Nanobody design against a DUF2267 domain-containing protein

The target was a DUF2267 domain-containing protein from Alphaproteobacteria.

Target sequence: MDVQDIVNTVSQKAGLDQATTEKVVGTIFSVLEHEAEGTSASSFFAKIPGADALAQKYDVMAAPAGGGGGFLSSLQGALGGVLGEKAGALVNGLAALKASGLDLAQIQKAGETLVQQAEAAAGPDLTNQVLGSVPSLKSHLGLG

Starting nanobody, numbered sequentially along the chain: EVQLVESGGGLVQAGGSLRLSCVASGIDIYNNVMAWYRQPPGNERDWVATIYRDVTASADSVKGRFTVSRDNAKNTLYLQMNSLEPEDTATYYCWDFFNDIWGQGTLVTVSS

The predicted pose of the binder on its target:
Amino acid sequence: MDVQDIVNTVSQKAGLDQATTEKVVGTIFSVLEHEAEGTSASSFFAKIPGADALAQKYDVMAAPAGGGGGFLSSLQGALGGVLGEKAGALVNGLAALKASGLDLAQIQKAGETLVQQAEAAAGPDLTNQVLGSVPSLKSHLGLG
Amino acid sequence: EVQLVESGGGLVQAGGSLRLSCVASGIDIYNNVMAWYRQPPGNERDWVATIYRDVTASADSVKGRFTVSRDNAKNTLYLQMNSLEPEDTATYYCWDFFNDIWGQGTLVTVSS
Repeated sequence: MDVQDIVNTVSQKAGLDQATTEKVVGTIFSVLEHEAEGTSASSFFAKIPGADALAQKYDVMAAPAGGGGGFLSSLQGALGGVLGEKAGALVNGLAALKASGLDLAQIQKAGETLVQQAEAAAGPDLTNQVLGSVPSLKSHLGLG
Repeated sequence: EVQLVESGGGLVQAGGSLRLSCVASGIDIYNNVMAWYRQPPGNERDWVATIYRDVTASADSVKGRFTVSRDNAKNTLYLQMNSLEPEDTATYYCWDFFNDIWGQGTLVTVSS
């Protein structure tokens, strides 16, 4: 099971188009990459071909050409600049998801489906380890 | 469900101080981006200050005079307003960014 298989399943089950789903999955993986402890994120991505590349494409802490900066700049004005470098990957990632027009319920449905697919691909132990290292992300996705 | 309830507004003389409170339920304010906004009479709602965990920011017009803080045990957000000016007269709202929920507001009137 590669990252494209995961994106396809999340797209179908969450009712989101392909481009939006790719952004959601990539953004969540980017948050995990930046926030997860030790080698749990790299071990997790090794089980899902293409996951690391997708996290890089949607890197919440970088300003890739045209993409990442647009997400952050539109929300930084509304929040007085607290986002960006000081707020960290989780806040930047959630801001990016909300800037794409998703409400909390859509984000939670996509996140739930993503975790189910990740457990199928990487196993429940490694998936729980990586999510457990970022408890605020797990909580915000409605996963406890 | 998420609810935000502001209090502490009132009439104060210029140079005075007030502390506004925003009691939150249904969320953990430490792990959410919380903000204060204000709406002067006849004007649009303006950003005042934001807090997320240990990071704060405030508008230039209130910097040095207003301080945002929180009490995690009471799940309450505060805005300490010092050296108040008539231009600070507004309805003050607390806002939860992640849920896009506003409180009902609390009126602050600063007399000259």

The structures and binding effects that follow were all computed, and only experiments could confirm them.

1. The predicted outcome of Y52→W/F97→M/F98→I was a loss of binding. In the starting design, the binder's Y52 in CDR2 had rested on target V91. In CDR3, F97 had met target L75, A95 and K98, while F98 met L94 and H140. The candidate could not be placed reliably, so no single replacement could be blamed.

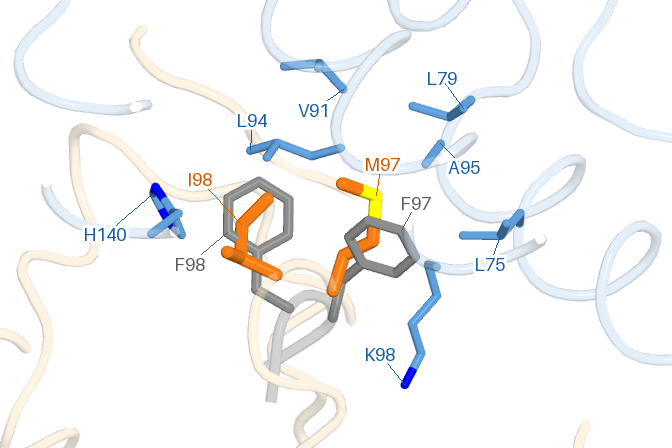
F97→M and F98→I near target L75, L94, A95, K98 and H140, with old side chains gray, new ones orange and target residues blue. Only one of the repeated predictions is pictured each time, with dashes for its possible hydrogen bonds; the text goes by what most predictions agree on, which may be fewer bonds.

2. With N31→Y/M34→I/N99→Y, the modelled affinity stayed about where it was. The tyrosines turned glancing contacts into packing, Y31 against target S136 and Y99 against target L104, while position 34 stayed off the interface. The binder's N32 gained a hydrogen bond to H140, but its R53 lost one to S136, so gains and losses may have cancelled. The starting design remained the incumbent.

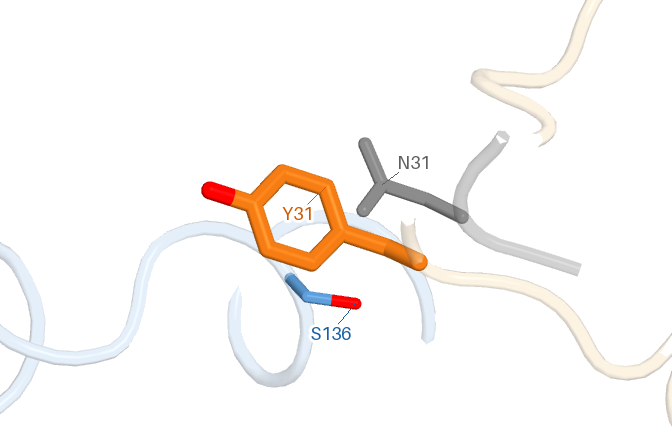
N31→Y beside target S136.

3. Between the incumbent and T50→A/Y52→T/F97→I, the better predicted binder was the incumbent. The binder's T50 had made no lasting contact, but the other replacements took aromatic rings away from target V91, L75 and A95. Smaller side chains may have covered that hydrophobic surface poorly, although no dependable pose emerged to show it.

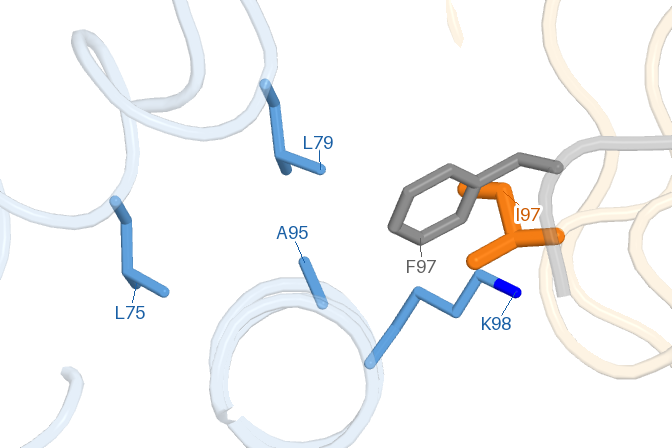
F97→I near target L75, L79, A95 and K98.

4. N31→Y/M34→I/T56→I brought a computed loss of binding. The binder's N31 had only grazed target S136, neither M34 nor T56 had a steady partner, and the candidate's placement was uncertain. The first two replacements had been tolerated alongside N99→Y, so adding I56 or lacking Y99 may have mattered. The contacts offered no explanation.

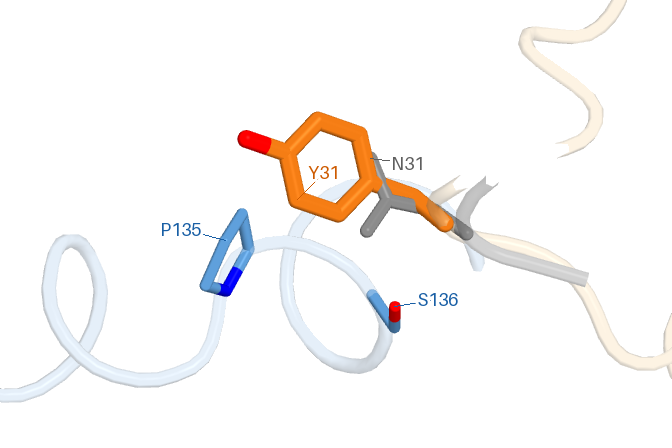
N31→Y near target P135 and S136.

5. With F98→W, the predicted affinity rose sharply. The binder's phenylalanine had lain against target L94 and H140, with a backbone hydrogen bond to K98. Tryptophan kept all this, extended the packing to L97, K98, L104 and I107, and hydrogen-bonded to the backbone of H140. The larger indole apparently filled a hydrophobic pocket more completely, while offering an NH donor that phenylalanine lacks. This candidate became the incumbent.

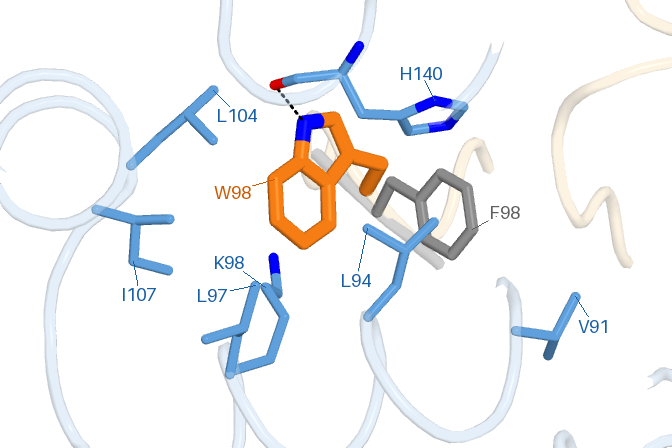
F98→W among target L94, L97, K98, L104, I107 and H140.

6. Of the incumbent and W95→I, the incumbent was expected to bind better. The binder's W95, at the base of CDR3, had leaned on target L75, whereas isoleucine found no stable partner. Binder Y52 gained contacts with L90 and S136, but Y37, W47 and T50 lost theirs around target G77 and A78. Isoleucine was probably too short to stand in for the indole.

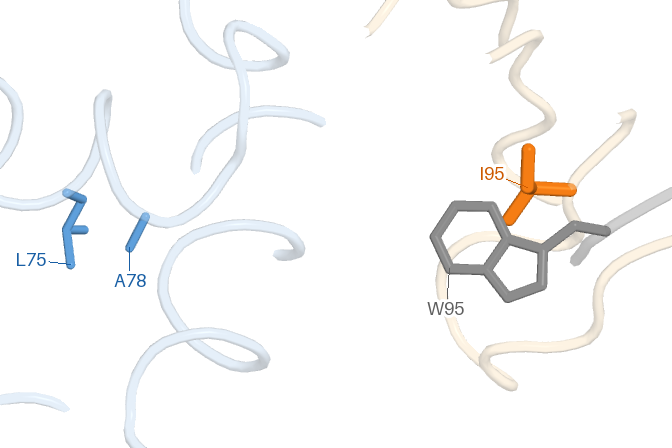
W95→I near target L75 and A78.

7. The outcome of N31→H/N32→Y/A57→I/N99→Y was a predicted gain in binding. In CDR1, H31 went beyond asparagine's faint touch, packing on target P135 and S136 and hydrogen-bonding to the serine. Y32 exchanged a hydrogen bond to target H140 for one to S139, and lay against both residues. Rings with polar groups seemed to suit this partly polar patch. Binder I57 met target L79 where alanine had met G81, and Y99 settled against L104. The credit could not be divided, and all four replacements entered the incumbent.

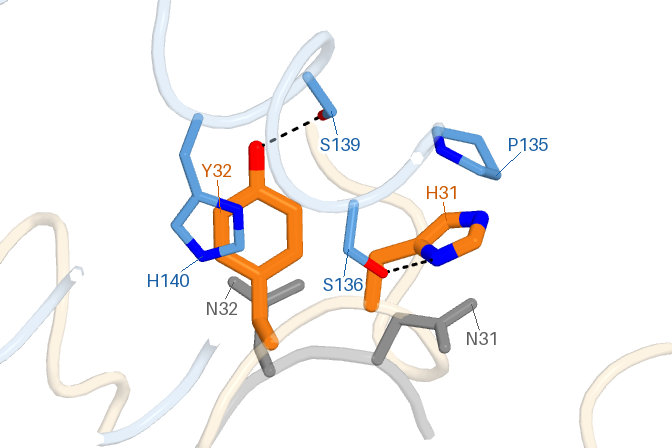
N31→H and N32→Y beside target P135, S136, S139 and H140.

8. With F97→L, the computed affinity fell. In the incumbent, the binder's F97 spanned target F71, L75, L94, A95 and K98, and its backbone hydrogen-bonded to K98. Leucine retained only F71. Hydrophobicity alone was evidently not enough, and the site seemed to need the breadth of a flat ring.

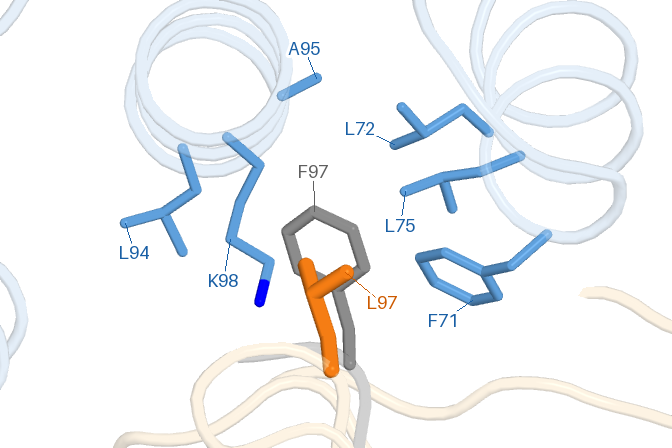
F97→L among target F71, L75, L94, A95 and K98.

9. Between the incumbent and I29→L/Y52→F/F97→Y, the better predicted binder was the candidate. The binder's F52 kept tyrosine's contacts with target A87, L90 and V91 and added L75 and L79, plausibly because a ring without a hydroxyl is easier to bury among leucines. Y97 held on to target F71 and K98, gaining L72 but giving up L75, L94 and A95. Position 29 made no steady contact either way. All three replacements were carried forward, their separate effects unresolved.

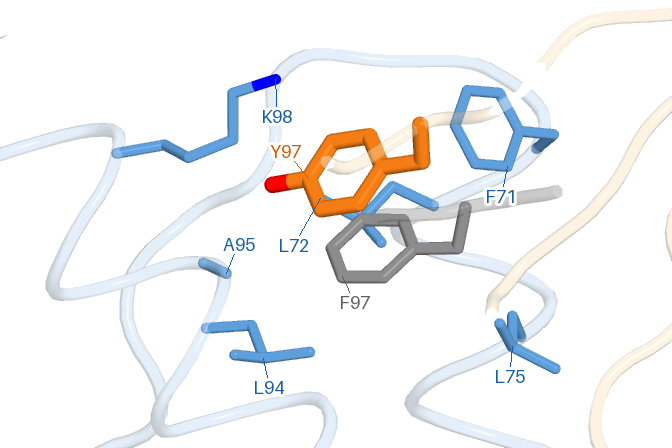
F97→Y among target F71, L72, L75, L94, A95 and K98.

10. R53→K/I57→W/Y97→F/Y99→F produced a modelled loss of binding. The binder's K53 preserved arginine's hydrogen bond to target S136 but not its salt bridge to E35. W57 left target S74 and L75 for V82 and the backbone of L79. F97 traded F71 and L72 for L75, L94 and A95, while F99 stayed on L104. The whole pose shifted and binder Y32 lost part of its hold on S139, so the cost may have been spread across the interface.

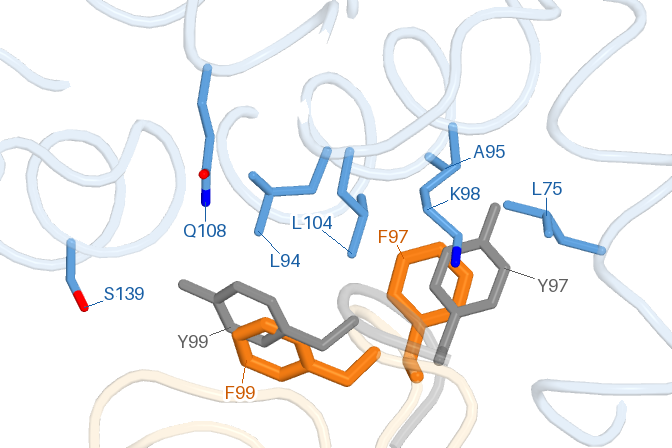
Y97→F and Y99→F near target L75, L94, A95, K98 and L104.

11. With Y32→N/F52→Y/Y97→F, the predicted affinity dropped steeply. The binder's Y32 had packed on target S139 and H140 and hydrogen-bonded to both the side chain and backbone of S139. Asparagine offered only a hydrogen bond to H140. Y52 lost target L75, L79 and A87, and F97 moved from F71 and L72 to L94 and A95. These reversions probably weakened the polar and hydrophobic patches together.

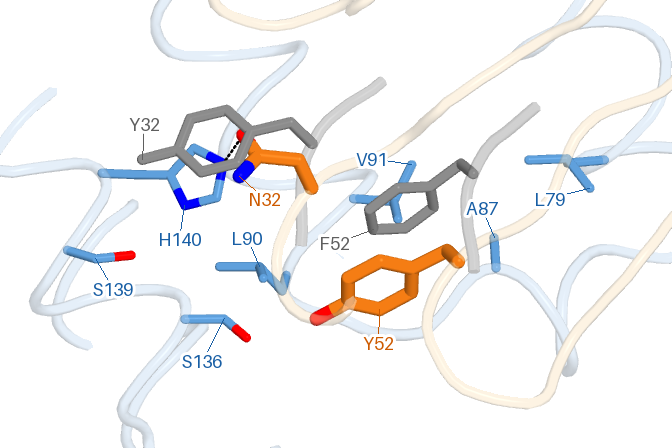
F52→Y and Y32→N near target L79, A87, L90, V91, S139 and H140.

12. Of the incumbent and Y32→N/I57→A/W98→F, the incumbent was computed to bind far better. The binder's N32 again missed target S139, and A57 kept S74 but lost L75. F98 touched only target L94 and H140, without tryptophan's hydrogen bonds. Given the earlier effect of F98→W alone, the underfilled pocket was likely a major cause.

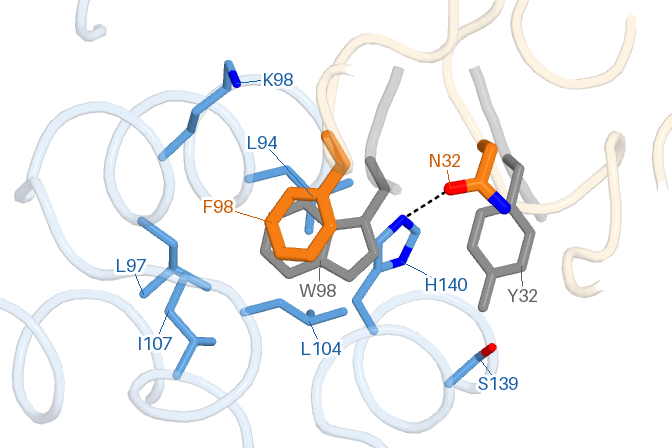
W98→F and Y32→N near target L94, L97, L104, I107, S139 and H140.

13. The predicted outcome of H31→Y/Y32→N/R53→E was a large loss of binding. The binder's Y31 still covered target P135 and S136, but N32 gave up S139. E53 lost arginine's links to target E35 and S136 and merely brushed L83. A carboxylate would be expected to repel E35, though Y32→N, shared with the previous two candidates, could also account for much of the loss.

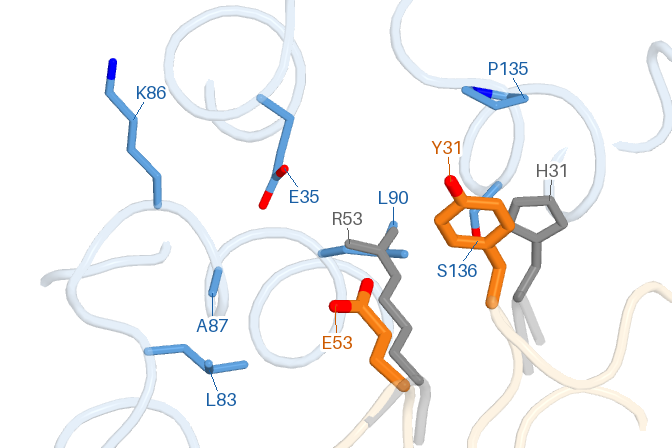
H31→Y and R53→E near target E35, L83, P135 and S136.

14. With H31→S/T50→I/Y99→F, the modelled affinity fell. The binder's S31 only skimmed target S136 and H140, losing histidine's hydrogen bond and its packing on P135, presumably for lack of reach. I50 gave up threonine's contact with target F71 and scarcely met L75. F99 still lay on L104, which made the other two replacements the likelier causes.

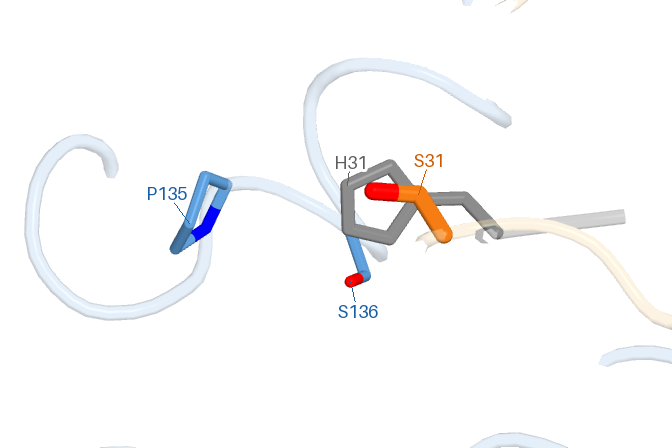
H31→S beside target P135 and S136.

15. Between the incumbent and F52→Y/Y97→F/W98→I, the better predicted binder was the incumbent, by a wide margin. Of tryptophan's partners, the binder's I98 kept only target L94. Y52 retreated to target L83 and V91, F97 lost F71, and the unchanged Y32 let go of S139. Isoleucine probably left much of the pocket empty, though it was not tested alone.

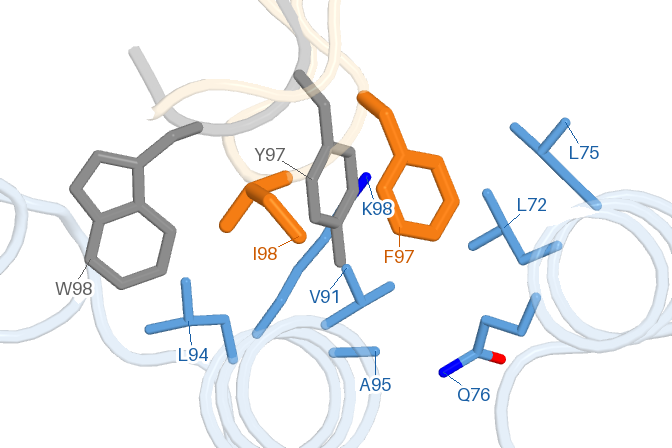
W98→I and Y97→F near target L72, L94, A95 and K98.

The best design overall was candidate 9, predicted to bind far better than the start. It carried I29→L/N31→H/N32→Y/Y52→F/A57→I/F97→Y/F98→W/N99→Y.

Final sequence: EVQLVESGGGLVQAGGSLRLSCVASGIDLYHYVMAWYRQPPGNERDWVATIFRDVTISADSVKGRFTVSRDNAKNTLYLQMNSLEPEDTATYYCWDYWYDIWGQGTLVTVSS

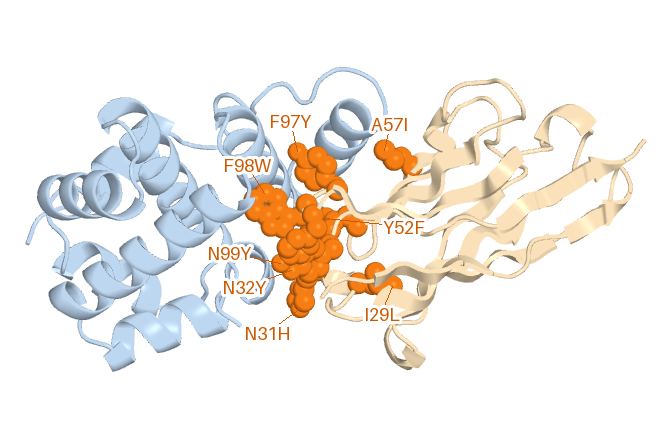
The final complex, with the target pale blue, the binder pale orange and the side chains that differ from the start as orange spheres.

Against this helical target, the predictions favored an aromatic CDR3. The clearest preference was for tryptophan at binder position 98, filling the pocket of target L94, L97, L104 and I107 and bonding to the backbone of H140. They also favored tryptophan at 95 and an aromatic ring at 97, both finally resting on target F71.

Less certainly, because the replacements came in groups, they favored binder F52 and I57 on the surface around target L75, and Y99 on L104. On the polar side, they favored H31 and Y32 against target S136 and S139, with R53 opposite E35. The changes to avoid, by these predictions, were aliphatic side chains in place of the CDR3 rings, small residues at 31 and 32, and probably a negative charge at 53.